# Tuning a helical minibinder against an Alphatristromavirus structural protein

The target was a viral structural protein from Alphatristromavirus, or possibly one domain of it. The site lay mostly on its helices, where aliphatic side chains and methionines mixed with a few aromatic, polar and acidic residues.

Target sequence: MSRTIEKLDKKIEEDVTRILELFHNVSTLECNTDLRCMLKKAKMIVELNKRLDELLFQLAFVYNTVVNSGDSVMRGMIEDIVDMMAQYGVITMTRWEMAVEKTVNYRKRMDRECRGNETRKA

Starting minibinder, 71 residues: MSEAERRERERQRAIRELQGALRRQHRYLRRLRALARAGSGPGAPTREEIIEARLEIIRLILRLHIVRAEP

Modelled complex:
């Protein structure tokens, strides 16, 4: 496994671990009316959502690849997982749909840029 | 067997192992969902357990994609 692949694998593991820590801390932190505590909790929620967005984008990228390749088993599994996450309030289906749309738009932009470069160099 | 053939064999083995782990984790998650639907009794999974199980499946999916993309 290359060093680049190994670094990506470590980042995914770190993001998953941090998301679990943040979810636990947010779920158990009781601030009552302490404004300093409420700010701390809000910062944790912001970080949690940012890391979830990053993870969802990666999953949406794989989903797009799976849909385009016709892997119906993997497609169904990803859809089932996302539905469960929405059922328990971790994400919304709108948030997932936006992530999928972002990956489609990203691929269209990359394809256009690569096609333009190849035509100019040919 | 050449070194390149040995590496490819190891890569394919890793893919099969990840696919197996993913199937097992998916069955586990479906069981957790069924238990959660049955009620909030002492045997019901916690929100943390359900979230952890889903994140694990996501991790496995992403790792499988990384290994498949290995040149």
């Amino acid at each position: 496994m290359s060093r680049t692949i190994e670094k990506l694998d470590k980042k995914i593991e770190e993001d998953v671990t941090r998301i679990l820590e943040l979810f636990h801390n947010v779920s158990t932190l009781e601030c009552n009316t302490d404004l300093r505590c409420m700010l701390k909790k809000a910062k944790m929620i912001v970080e949690l959502n940012k890391r979830l967005d990053e993870l969802l984008f990666q999953l949406a990228f794989v989903y797009n690849t799976v849909v385009n390749s016709g892997d119906s088993v993997m497609r169904g599994m990803i859809e089932d997982i996302v539905d469960m996450m929405a059922q328990y309030g971790v994400i919304t289906m709108t948030r997932w749909e936006m992530a999928v749309e972002k990956t489609v738009n990203y691929r269209k932009r990359m394809d256009r840029e690569c096609r333009g470069n190849e035509t100019r160099k040919a | 067997m050449s070194e390149a053939e040995r590496r490819e064999r190891e890569r394919q083995r890793a893919i099969r192992e990840l696919q197996g782990a993913l199937r097992r984790q998916h069955r586990y998650l479906r069981r957790l969902r069924a238990l959660a639907r049955a009620g909030s009794g002492p045997g019901a999974p916690t929100r943390e357990e359900i979230i952890e199980a889903r994140l694990e499946i996501i991790r496995l999916i992403l790792r499988l994609h990384i290994v498949r993309a290995e040149p």

The binder's second helix supplied most of the interface, with help from the first. Every structure and binding outcome below was predicted by a computer model, and none was measured. In each round, a script made a mutation in the baseline, meaning the best design up to that point.

## Round 1: R37H

R37H left predicted affinity about where it started. Neither arginine nor histidine kept a lasting contact with the target from this first-helix position, so there was probably little to gain or lose. The starting design remained the baseline.

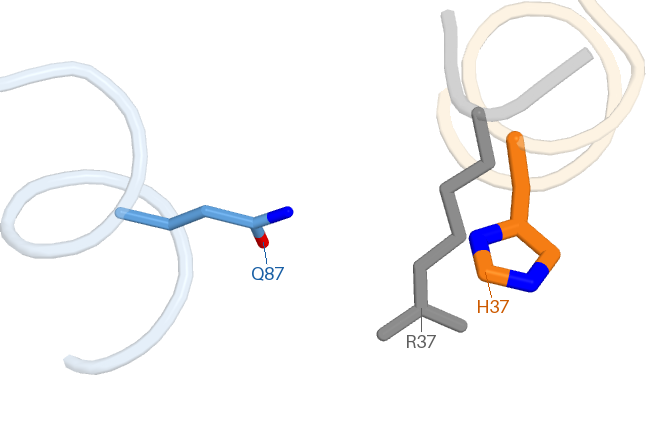
R37H and target Q87, with the old side chain in gray, the new one in orange and the target in blue. Dashes in these pictures mark polar contacts in a single prediction; the discussion ignores those that don't recur across predictions.

## Round 2: E70Y

Computed binding held steady with E70Y. In the binder's C-terminal loop, glutamate rested against target I5, while tyrosine also reached T4 and L8. A loop at the end of the chain may be too mobile to profit from that extra coverage. The mutation was not kept.

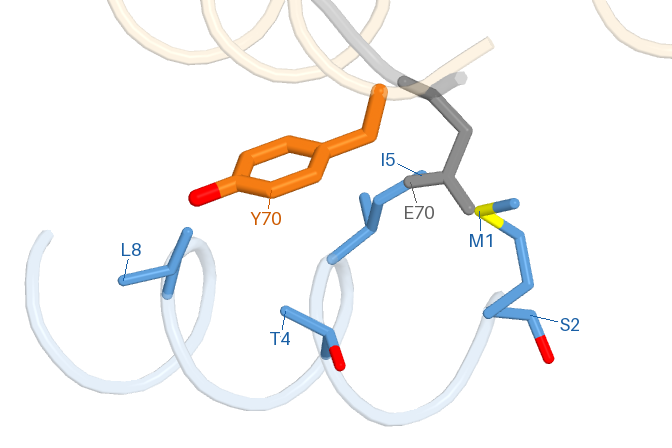
E70Y with target M1, S2, T4, I5 and L8.

## Round 3: E48I

The predicted effect of E48I, in the second helix, was neutral. Glutamate had touched and hydrogen-bonded to target H24, whereas isoleucine lay against target F23. Binder R33 also exchanged its salt bridge to target D80 for a hydrogen bond to Q87. These trades may have cancelled out, and E48 stayed.

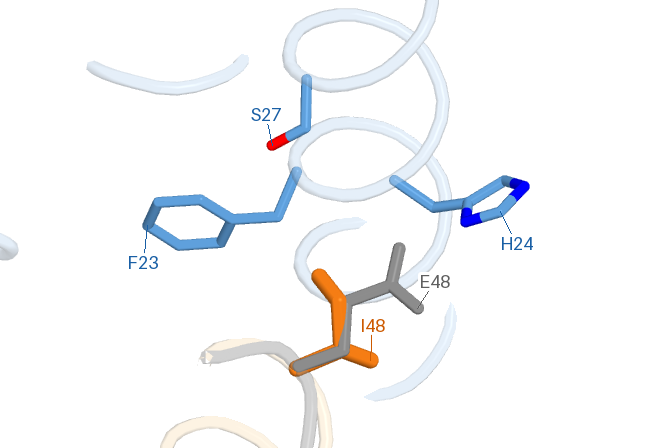
E48I beside target F23, H24 and S27.

## Round 4: H26W

With H26W, the design was predicted to bind better. This first-helix histidine had touched target M77 and hydrogen-bonded to D80. Tryptophan gave up the hydrogen bond but spread across target M77, D80, I81 and M84.

Elsewhere, binder R54 picked up target I81 and binder L62 picked up target L59, while binder L22 lost target M74 and binder R33 lost its salt bridge to D80. Flexible methionines fit well around a broad aromatic ring, so the added nonpolar burial plausibly outweighed the lost polar interactions. H26W entered the baseline.

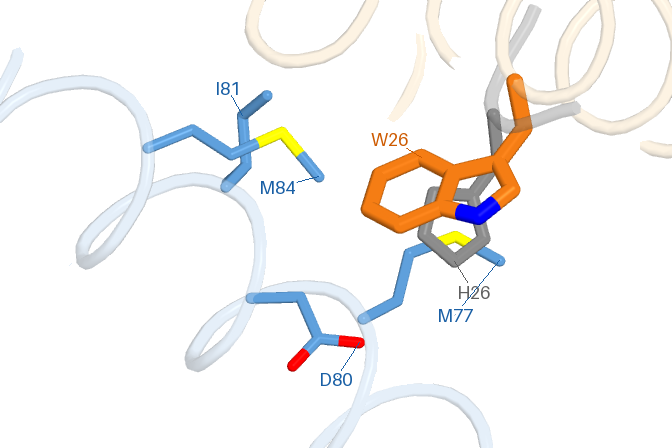
H26W with target M77, D80, I81 and M84.

## Round 5: L55F

Computed binding went up with L55F. In the middle of the second helix, leucine had contacted target I19 and L20. Phenylalanine kept both and extended to target F23, L52, L55, M85 and V90. The larger ring probably filled a hydrophobic space between target helices that leucine had only partly occupied. The baseline now carried H26W/L55F.

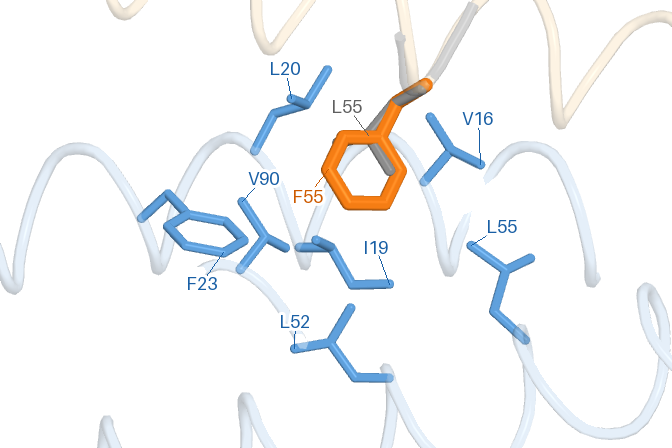
Binder mutation L55F among target V16, I19, L20, F23, L52, L55 and V90.

## Round 6: I58V

By the model, the I58V variant was about as likely to bind as the baseline. Isoleucine in the second helix sat against target L55, L59, I81 and M85, and the shorter valine kept all but I81. The remaining hydrophobic packing apparently sufficed, but with no gain, I58 was retained.

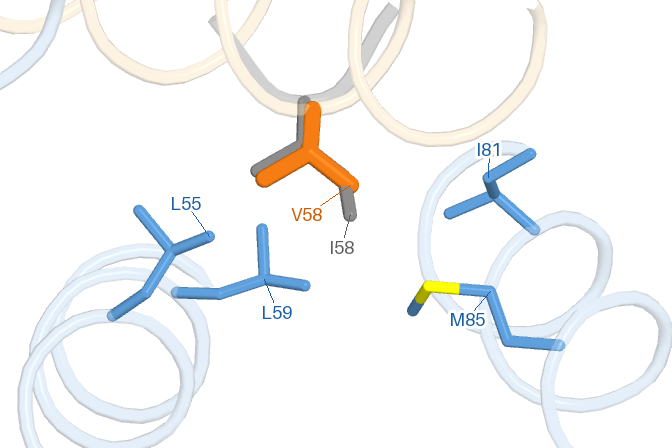
I58V with target L55, L59, I81 and M85.

## Round 7: I66R

Predicted affinity was lower with I66R. Near the end of the second helix, isoleucine had nestled against target I5, L8 and I12. Arginine kept L8 and I12 and hydrogen-bonded to target Q58, but lost I5. The new bond probably could not repay the lost packing and the cost of placing a charge on a nonpolar patch. The mutation was dropped.

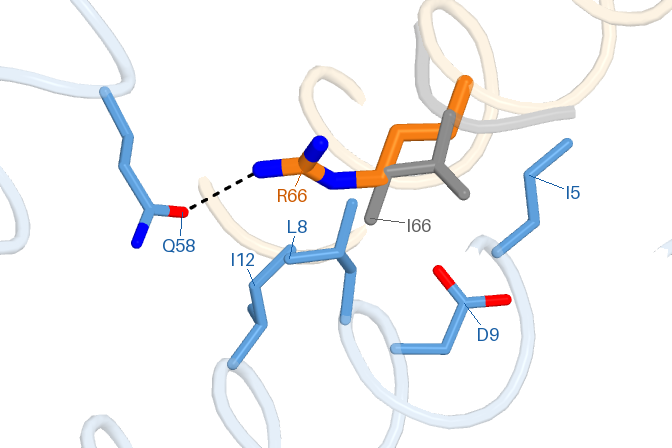
I66R alongside target I5, L8, D9, I12 and Q58.

## Round 8: R68P

R68P had a strongly negative predicted effect and was discarded. Arginine had only grazed target D71, and proline made no stable contact, a difference too small to explain the result. The likelier cause was the backbone: position 68 lay within the second helix, and proline, which lacks an amide hydrogen, could have distorted the turn next to binder H65 and I66.

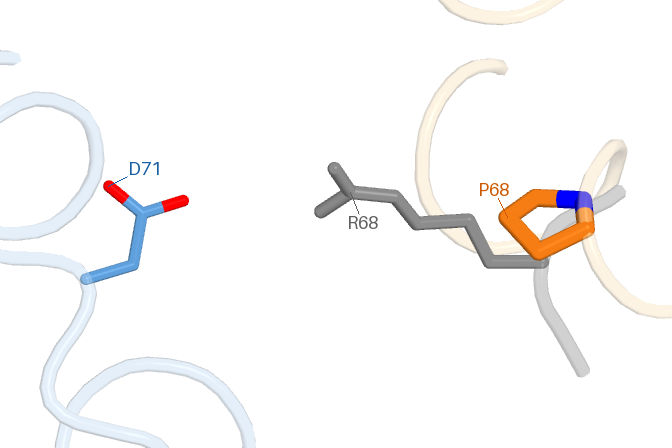
R68P shown with target D71.

## Round 9: H65Y

H65Y made no appreciable difference to computed binding. Histidine, late in the second helix, touched target V62, and tyrosine added target V66 and M74. The contacts did not explain why this wider hydrophobic reach brought no benefit. H65 stayed.

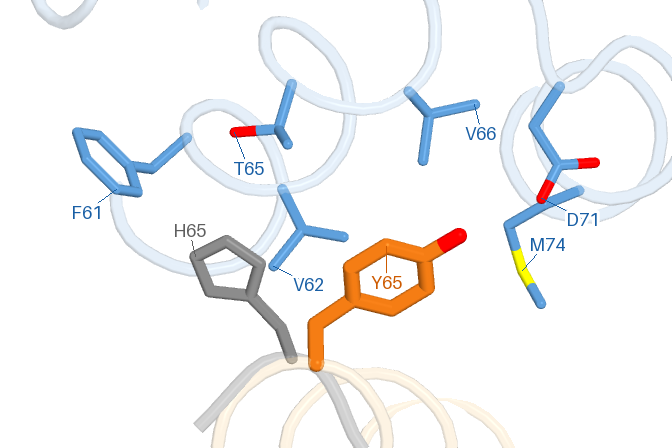
H65Y with target F61, V62, T65, V66, D71 and M74.

## Round 10: R54I

Predicted affinity was far higher with R54I. This second-helix arginine had lain against target I81, M84 and Y88 without forming a salt bridge to the target. Isoleucine kept I81 and M84 and lost Y88, so new contacts at this position could not account for the gain.

A reasonable inference is that arginine had been paying to pull its charge out of water into largely nonpolar surroundings. Isoleucine could cover much of that surface without the penalty. The baseline became H26W/R54I/L55F.

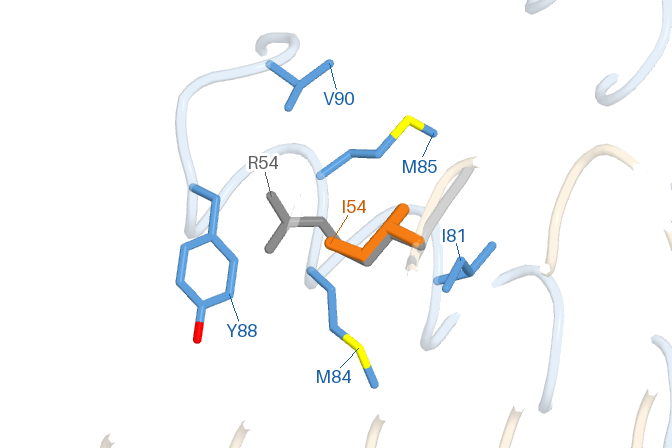
R54I among target I81, M84, M85, Y88 and V90.

## Round 11: R59K

The R59K variant was predicted to bind about as well as the new baseline. Arginine in the second helix touched target E13, while lysine formed a salt bridge with it and also met I12 and V16. Binder F55 gained target V16 and binder R63 gained a salt bridge to E13, but binder I58 and L62 lost target L59 and L55, respectively. Lost central packing may have offset the gains, and R59 stayed.

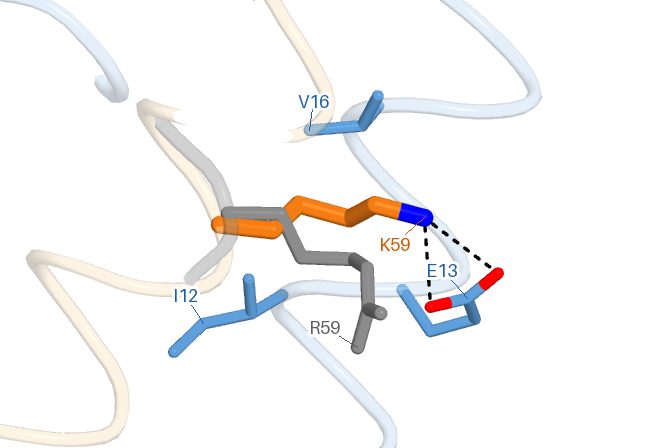
R59K next to target I12, E13 and V16.

## Round 12: R63S

Computed binding was essentially unchanged by R63S. The second-helix arginine had leaned on target D9 and formed a salt bridge with it, which serine replaced with a hydrogen bond. That suggested the ion pair was worth little, as is common where water competes. Serine was not adopted.

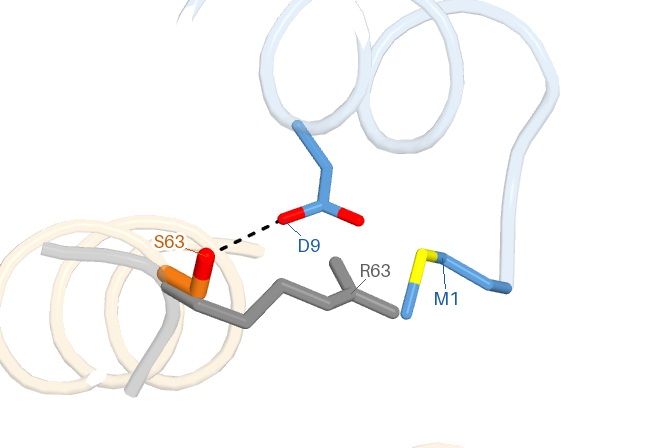
R63S with target M1 and D9.

## Round 13: R63E

Reversing the same charge with R63E also had a neutral predicted effect. Glutamate touched target D9 and I12, putting a negative charge close to D9 where the salt bridge had been. Together with the serine result, this implied that charge at binder position 63 mattered little to the model. R63 remained.

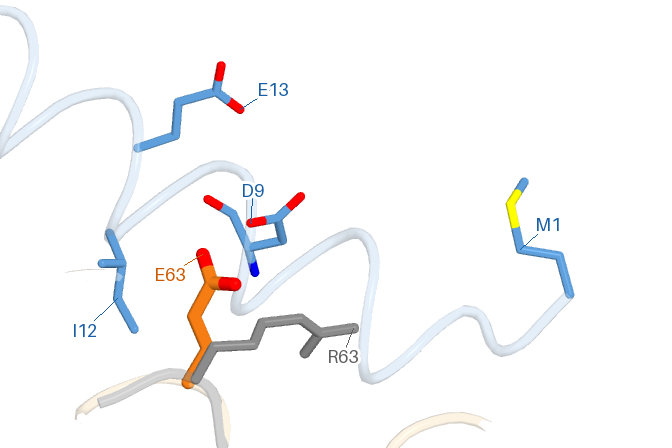
R63E with target M1, D9, I12 and E13.

## Round 14: E52I

Predicted affinity stayed level with E52I. Both glutamate and isoleucine contacted only target L20 from this second-helix position. The more hydrophobic side chain apparently found little extra surface to bury, and the baseline kept its glutamate.

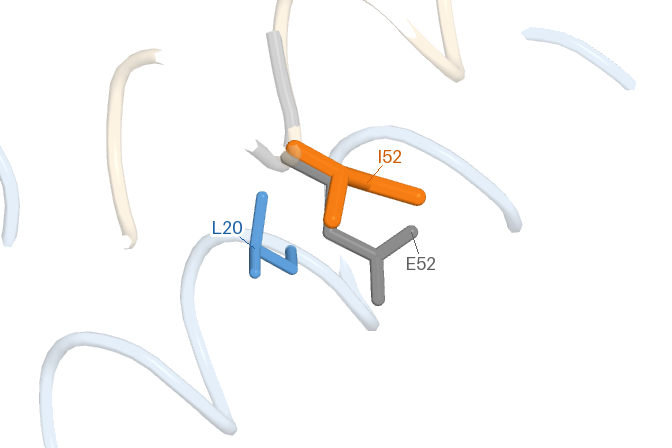
E52I beside target L20.

## Round 15: L62V

L62V left the design about equally likely to bind, by the model. Leucine in the second helix contacted target I12, L55, Q58 and L59, and valine held all but L55. As at binder position 58, a smaller aliphatic side chain seemed adequate, though it was not carried forward.

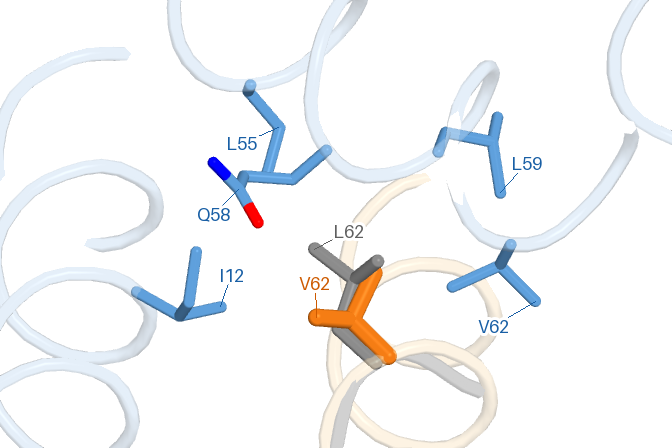
Binder mutation L62V with target I12, L55, Q58, L59 and V62.

## Round 16: H65Y

H65Y, now tried with R54I present, again left computed binding about the same. Histidine touched target V62 and T65, whereas tyrosine touched V62, V66 and M74. Binder R68 also lost a salt bridge to target D71, although tyrosine had been neutral earlier without that loss. The baseline did not change.

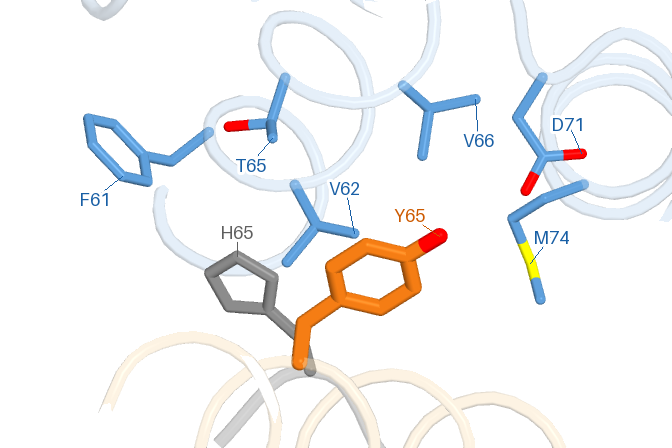
H65Y in the H26W/R54I/L55F background, with target F61, V62, T65, V66, D71 and M74.

## Round 17: E70Q

The predicted effect of E70Q was negligible. Glutamine rested on target I5 just as glutamate had, while binder H65 shifted from target T65 toward V66 and M74. As with tyrosine, removing this loop residue's charge seemed unimportant. E70 was retained.

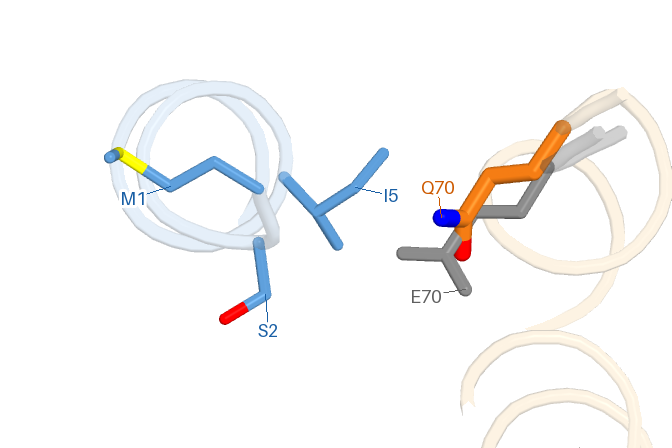
E70Q near target M1, S2 and I5.

## Round 18: H65F

H65F was predicted to bind much like the baseline and was not kept. Phenylalanine preserved histidine's contact with target V62 and traded T65 for V66 and M74, as tyrosine had. Neither the ring's polarity nor its added reach appeared to matter much here.

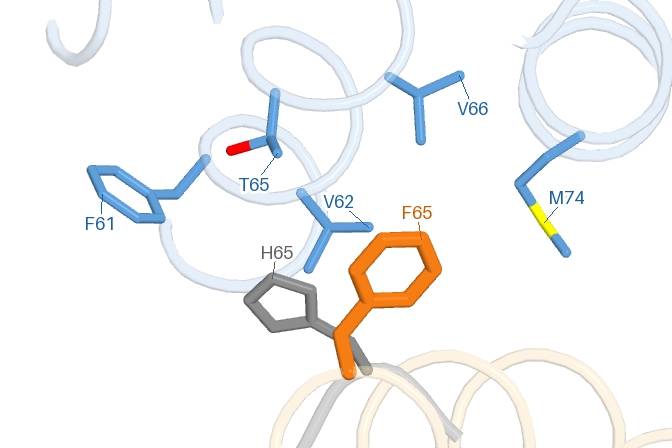
H65F with target F61, V62, T65, V66 and M74.

## The resulting design: H26W/R54I/L55F

The best design carried H26W/R54I/L55F. It was predicted to bind far better than the starting design, and its interface was modelled with confidence.

Final sequence: MSEAERRERERQRAIRELQGALRRQWRYLRRLRALARAGSGPGAPTREEIIEAIFEIIRLILRLHIVRAEP

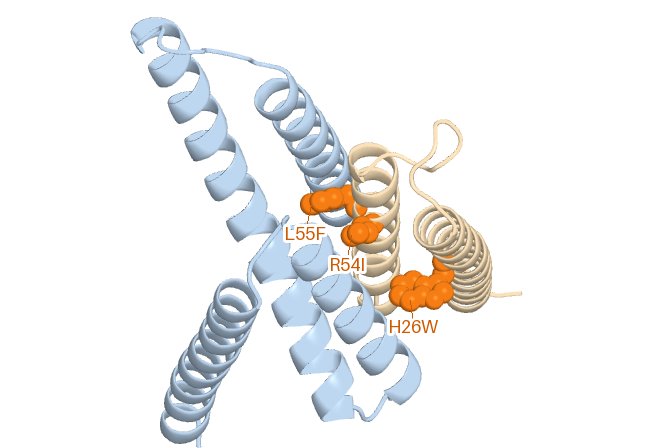
The whole final complex, with the target in pale blue, the binder in pale orange and the H26W/R54I/L55F side chains as orange spheres.

## What this target wants from a binder

The predictions favor a continuous hydrophobic face built around binder positions 26, 54 and 55. At 26, they favor a broad aromatic such as tryptophan over target M77, I81 and M84. At 54, they strongly prefer isoleucine to arginine against target I81 and M84. At 55, they favor phenylalanine reaching toward target I19, L20, L52, L55 and V90. Aliphatic side chains at binder 58, 62 and 66 continue that face, with valine tolerated at either 58 or 62.

The predictions are more permissive at binder 48, 52, 59, 63 and 70, where the substitutions tried made little difference, and at 65, where histidine, tyrosine and phenylalanine fared alike. Extra contacts alone did not reliably raise predicted affinity. What the predictions argue against is arginine facing the nonpolar patches at binder 54 and 66, and proline in the binding helix at 68, even though the side chain it replaced had scarcely reached the target.